Side-chain changes in an antibody Fv against ribosomal protein L33A

Our starting design was an antibody Fv, modelled with both chains resting on 60S ribosomal protein L33A. Every structure and every effect on binding here came from computation, not measurement.

The target sequence: MTRLYSKGKIMGHRRGKRSQHPNVTLVKIEGVESAKDAQFYLGKRIAYIYKAPTEKRGTRVRVIWGRVTRTHGGNGVVRSKFRHNIPPKAFGESVRVLLYPSNSTYMKSQGD

The starting Fv: VH: QVQLVQSGAEVKKPGSSVKVSCKASGYTSKYSSIEWVRQAPGQGLEWMGIILTFTGNADYNQRFKGRVTITADESTSTAYMELSSLRSEDTAVYYCARDDIRAKEIDELWGQGTLVTVSS VL: DIVMTQTPLSLSVTPGQPASISCRSSQSLNLVPGFYLLHWYLQKPGQSPQLLIYEASKRFSGVPDRFSGSGSGTDFTLKISRVEAEDVGVYYCMQSLESPSTFGQGTKLEIK

Predicted starting complex, target first:
Amino acid sequence: MTRLYSKGKIMGHRRGKRSQHPNVTLVKIEGVESAKDAQFYLGKRIAYIYKAPTEKRGTRVRVIWGRVTRTHGGNGVVRSKFRHNIPPKAFGESVRVLLYPSNSTYMKSQGD
Amino acid sequence: QVQLVQSGAEVKKPGSSVKVSCKASGYTSKYSSIEWVRQAPGQGLEWMGIILTFTGNADYNQRFKGRVTITADESTSTAYMELSSLRSEDTAVYYCARDDIRAKEIDELWGQGTLVTVSS
Amino acid sequence: DIVMTQTPLSLSVTPGQPASISCRSSQSLNLVPGFYLLHWYLQKPGQSPQLLIYEASKRFSGVPDRFSGSGSGTDFTLKISRVEAEDVGVYYCMQSLESPSTFGQGTKLEIK
């Protein structure tokens, strides 16, 4: 099984009329070009994976977990909410959108 | 009951191309991944590539890039793998595998395999 | 490419006895803590491969509970608690973390 994750790119925070919404991260999902196709990804888990300067528990790899919440516009961008706000320095970086399970209890059972 | 049925065995000459089909019989979801894996006689499994049927996006093992094309036709529930510039080392059984990526649980099916023999 | 190394390459087992197959990857298969993109397949004589275990330890639908998977990082194990005649064939581990997906060399299981 090559049960894949989809690649995504962090586009930035959602903007309001007066302010940004730093708790809402915009993600472009690779290969998704319409809001209709973006609907498949609603409720899917997102991982922002980065490498820290120091090791913890034998690894420098860190993750910020999130979830796709809504479609955004008509070009395959989605809104997501991460457990911790994505810092602006991560804009343009990759995320992994997990394709399974489709209606995940994973974040709840894993301490999202 | 869904089954994946592949096209029949083929004998090809070096330098030619082959196109293997993989048809889902029965109900299928629009949201599928189709992978292609080959197995030379007496050898292990080798991943060739994948297509996401709902976007048409494909990804290939770089050792085949330029020679392999994977496509899908949603109207016929059929995926295709075309391998060009055939060599004798391309003699293998070619498998397709399908996953329904919208399913609540993992749902993976394999085709029966297609023998492609490349000989002069 | 991630290299997958299986041991042993051949295994002969008396019916009713346990069997154990090891798979080692050239780099960690850990997408995030608790997620290992390592899968096990069985190819019975004259048949297509079939999925047994996905994500290191999860049994595919219809797979008997005598099959179990474990491991983390780069080291993974498939265990059969009591081998039956229908278990003969070639077992492959496979990673789907990085493209291209790669298989181990296979382990042939035979009945004594």

Residues are numbered sequentially along each chain, not by an antibody scheme. The target's N-terminal M1 sat between the two chains, surrounded by heavy I106 and E108 and light H39, Y41, Y54 and M94. Heavy CDR3 lay against target F40 and Y100, while light CDR1 rested on strands bearing target Y5, W65 and L98. We will compare each mutant with the reference, meaning the best design up to that point.

The first mutant, heavy A103→Q, gave a predicted loss. This CDR3 alanine had only grazed target Y100, and the glutamine could not be placed reliably. A longer side chain may be hard to fit here, though the contacts did not show why.

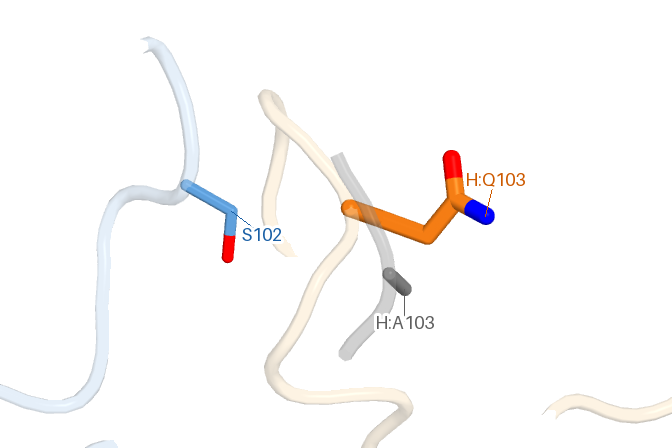
Heavy A103→Q near target S102, with the old side chain in gray, the new one in orange and the target in blue. Only one of the repeated predictions is pictured each time, with dashes for its possible hydrogen bonds; the text follows the consensus of the predictions, so the two can differ.

Heavy N57→Y, in CDR2, brought a large predicted gain. Asparagine had rested against target G31. Tyrosine kept that contact, added packing and a hydrogen bond with target E30, and the Fv shifted its pose. Glycine leaves a loop's backbone exposed, which probably suits a flat ring with a polar tip. This mutant became the reference.

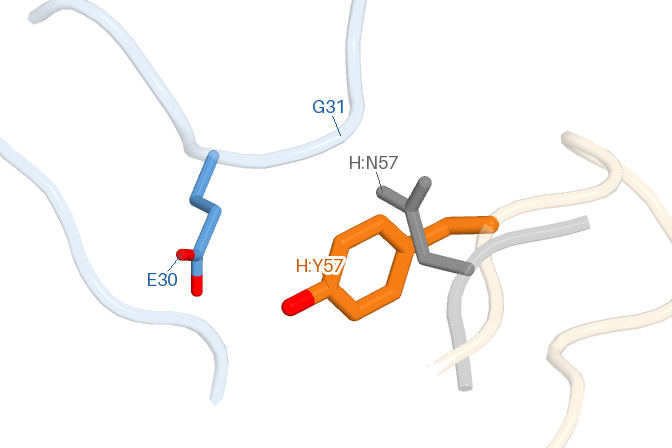
Heavy N57→Y beside target E30 and G31.

With light S96→Y, in CDR3, the result was a large predicted loss. The serine had been tucked against target M1, whereas no dependable placement emerged for tyrosine. The space around the target's N-terminus was probably too tight for a ring.

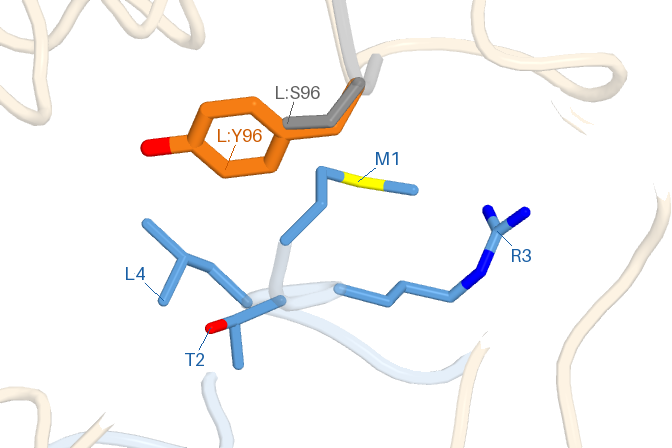
Light S96→Y with target M1, T2, R3 and L4.

Next door, light L97→V produced a predicted loss. The backbone hydrogen bond to target Y5 survived, but the packing against that tyrosine disappeared. Valine is one carbon shorter than leucine and apparently could not reach it.

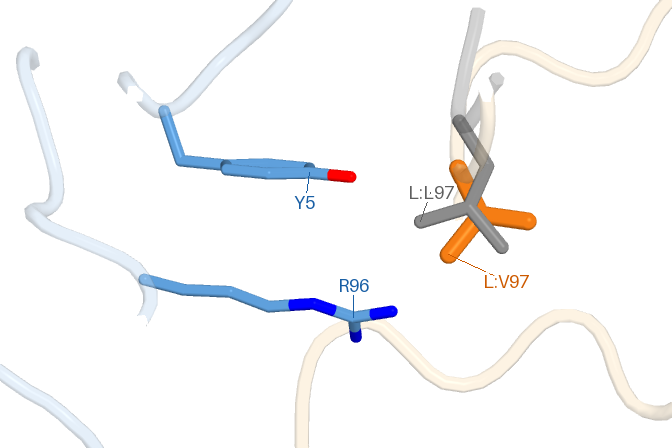
Light L97→V near target Y5 and R96.

Back in heavy CDR3, R102→Y led to a large predicted loss. Arginine had lain against target F40, close to the like charge of target K44. Tyrosine removed that repulsion but left F40 and merely brushed target S102. The pose moved, and although light P33 met target V61, hydrogen bonds vanished from heavy E35 to the target M1 backbone and from heavy Y57 to target E30. The cost seems to have spread across the interface.

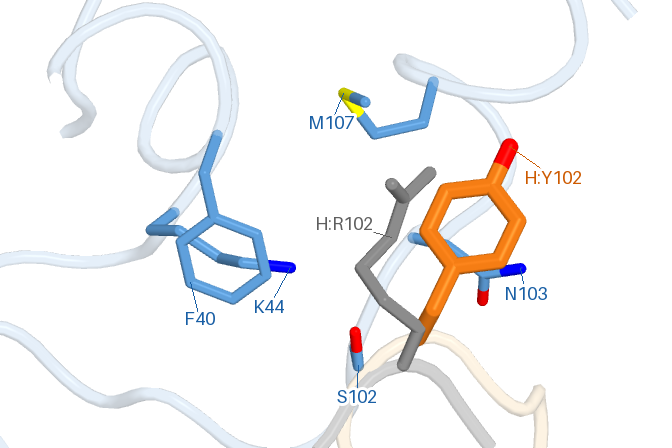
Heavy R102→Y among target F40, K44 and S102.

Heavy K104→N, heavy E105→R and light H39→Q together left predicted binding about the same. Both heavy CDR3 positions gave up backbone hydrogen bonds to target Y100, and the light CDR1 position lost its hydrogen bond to target T2. Heavy E35 also let go of target M1. New packing may have compensated, with heavy I50 on target R3, heavy E108 on target M1 and light F35 on target L4. None of these changes was kept.

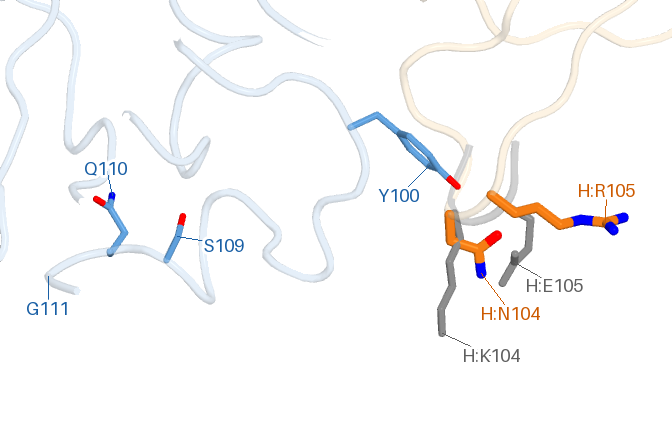
Heavy K104→N and E105→R with target Y100, S109, Q110 and G111.

Combining heavy T55→K, heavy I101→L and light L37→A resulted in a predicted loss. In heavy CDR2, the lysine traded threonine's packing on target D37 for a hydrogen bond to target Y41, and heavy Y57 slipped off target G31. The CDR3 leucine kept target F40 and exchanged target L4 for Y100. In light CDR1, alanine no longer reached target R3 and Y5. That missing packing was a plausible cost, but this mutant alone could not separate the three changes.

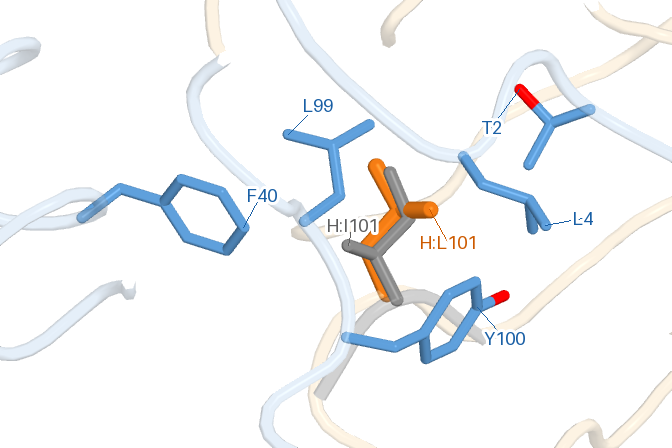
Heavy I101→L, one change in this mutant, with target L4, F40 and Y100.

Heavy D99→S made no appreciable difference to the prediction. The CDR3 aspartate had only skimmed target M1 and T2, and serine settled against T2 as the pose shifted. The closer contact brought no evident advantage, and the reference stood.

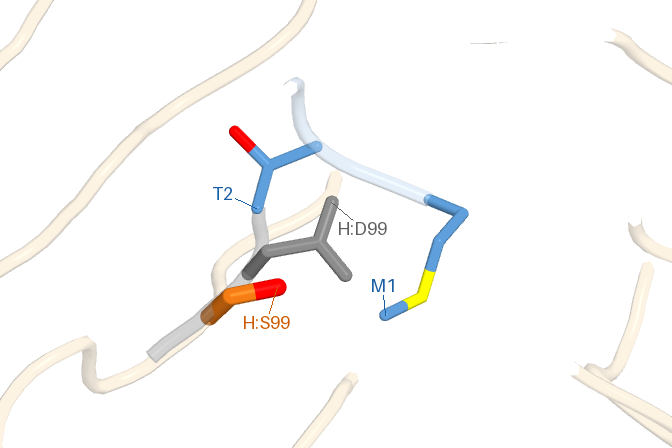
Heavy D99→S beside target M1 and T2.

On its own, heavy I101→L delivered a predicted gain and was carried forward. Isoleucine had touched target L4 and F40. Leucine held only F40, and heavy E35 lost its hydrogen bond to the target M1 backbone, so the contacts did not explain the improvement. The result did suggest that the earlier combination had suffered from heavy T55→K, light L37→A or their interplay with the leucine.

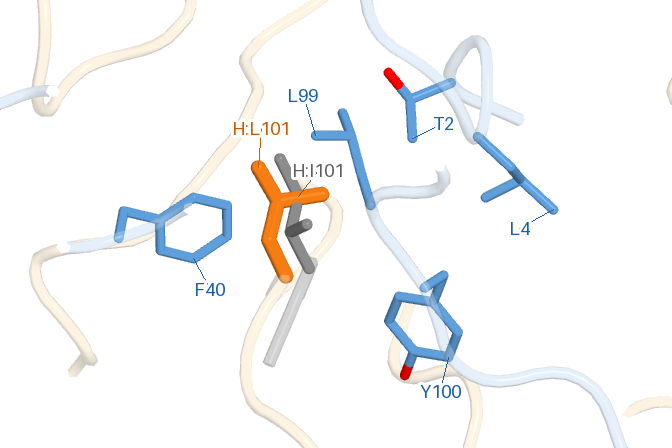
Heavy I101→L alone, with target L4, F40 and Y100.

Heavy S33→T, in CDR1, was predicted to be roughly neutral and was not retained. Serine had hydrogen-bonded to target T2, while threonine made no lasting contact. That bond apparently counted for little, as can happen when water serves as an equally good partner.

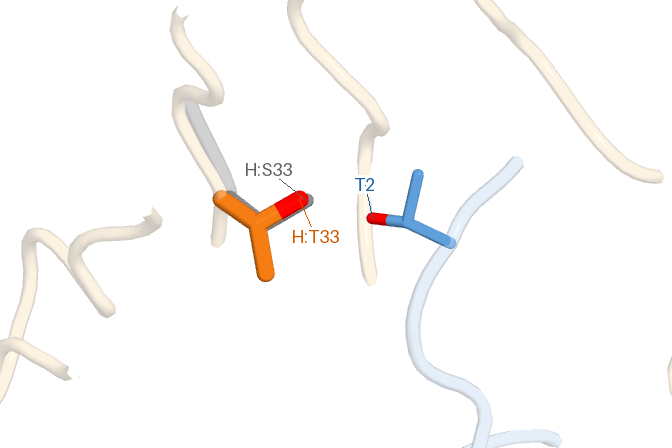
Heavy S33→T near target T2.

For heavy I106→L, neither gain nor loss was predicted. The CDR3 isoleucine had spanned target M1 and Y100, and leucine retained only Y100. Heavy W47 came into contact with target M1, perhaps making up the difference. The reference kept its isoleucine.

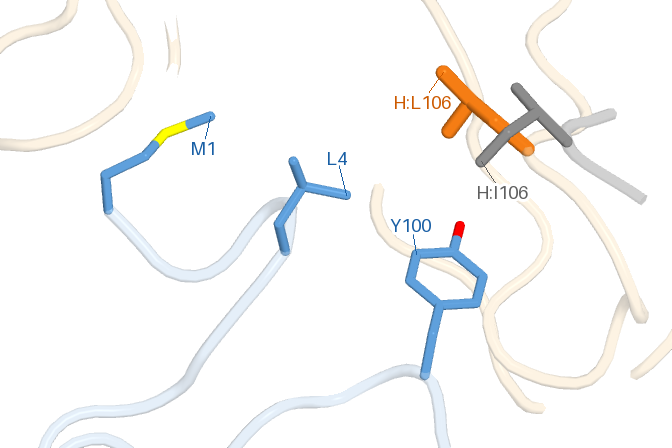
Heavy I106→L with target M1, L4 and Y100.

A mutant carrying heavy A103→W, heavy K104→N and light L37→I showed a predicted loss. Both heavy positions had been at the edge of target Y100, and their contacts remained glancing, tryptophan with target Y100 and P101, asparagine with target P101 and S102. The light-chain isoleucine held target L4 but lost leucine's contact with target Y5, while light S96 gained a hydrogen bond to the target T2 backbone. Unproductive bulk and lost Y5 packing both echoed earlier losses, but neither was isolated here.

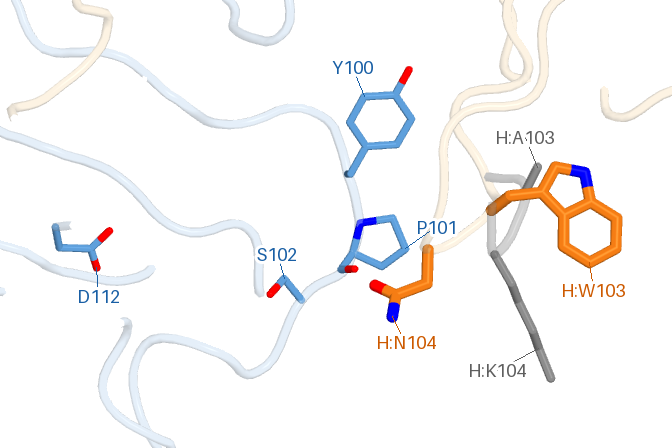
Heavy A103→W and K104→N near target Y100, P101 and S102.

Heavy D99→N, light N30→L and light F35→R jointly yielded a predicted gain, and all three entered the reference. The heavy-chain asparagine stayed against target T2, without the hydrogen bond that aspartate had by then formed to its backbone. In light CDR1, position 30 kept its backbone hydrogen bond to target R96. At light 35, phenylalanine had lacked a stable partner, whereas arginine, a long hydrogen-bond donor, reached the backbone of target Y100. Elsewhere, the heavy R102 backbone bonded to target S102, and light L51 met target M1. The new arginine offers a tempting explanation, but the credit belongs to the set.

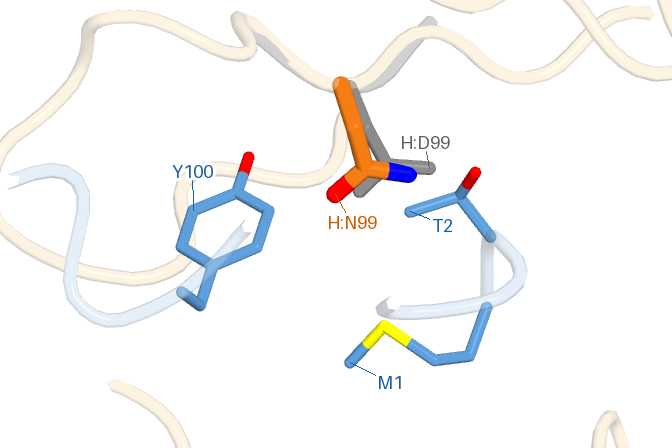
Heavy D99→N with target M1, T2 and Y100.

Heavy R102→Q came out about level in predicted binding and was not adopted. Glutamine lost the packing on target F40 but preserved the backbone hydrogen bond to target S102, and heavy L101 replaced heavy A103 as another backbone partner of that serine. Set beside the tyrosine result, this suggested that a flexible, unbranched side chain mattered more here than charge.

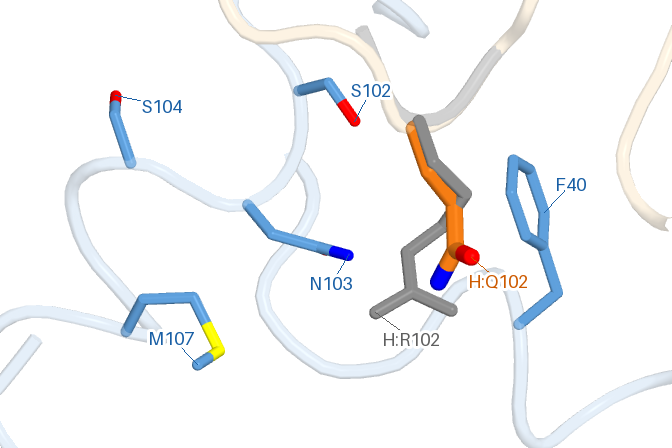
Heavy R102→Q near target F40, S102 and M107.

The best design overall therefore carried heavy N57→Y, D99→N and I101→L with light N30→L and F35→R. It showed a large predicted gain over the start, with a confidently modelled interface.

Its sequence: VH: QVQLVQSGAEVKKPGSSVKVSCKASGYTSKYSSIEWVRQAPGQGLEWMGIILTFTGYADYNQRFKGRVTITADESTSTAYMELSSLRSEDTAVYYCARNDLRAKEIDELWGQGTLVTVSS VL: DIVMTQTPLSLSVTPGQPASISCRSSQSLLLVPGRYLLHWYLQKPGQSPQLLIYEASKRFSGVPDRFSGSGSGTDFTLKISRVEAEDVGVYYCMQSLESPSTFGQGTKLEIK

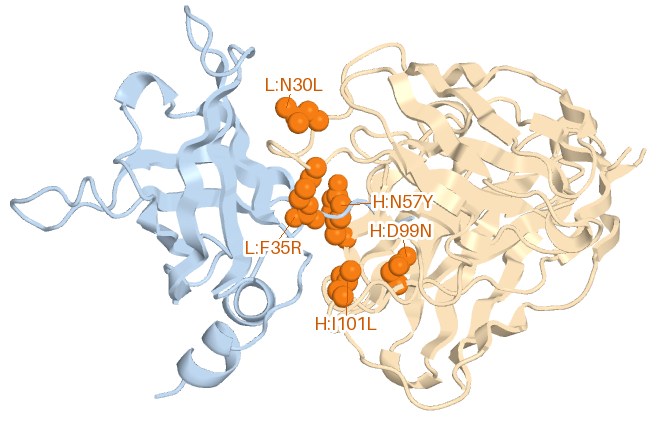
The whole final complex, with the target in pale blue, the Fv in pale orange and side chains that differ from the start as orange spheres.

So what did this target want from a binder? In the models, the interface rested on a pocket for target M1 between the two chains, on heavy Y31, F54, L101 and R102 around target F40, and on light L31, L37 and L97 around target Y5. The predictions favored tyrosine at heavy 57, against target E30 and G31, and leucine at heavy 101 and light 97. They also favored heavy N99, light L30 and light R35 as a group, and accepted either arginine or glutamine at heavy 102.

They argued against tyrosine at light 96, where a small serine fitted, and at heavy 102. Heavy 103 was best left as alanine and light 37 probably as leucine, although the latter was only changed in combination. Every mutant that gave up packing on target Y5 showed a predicted loss, so the predictions favored keeping that ring covered by nonpolar side chains long enough to reach it.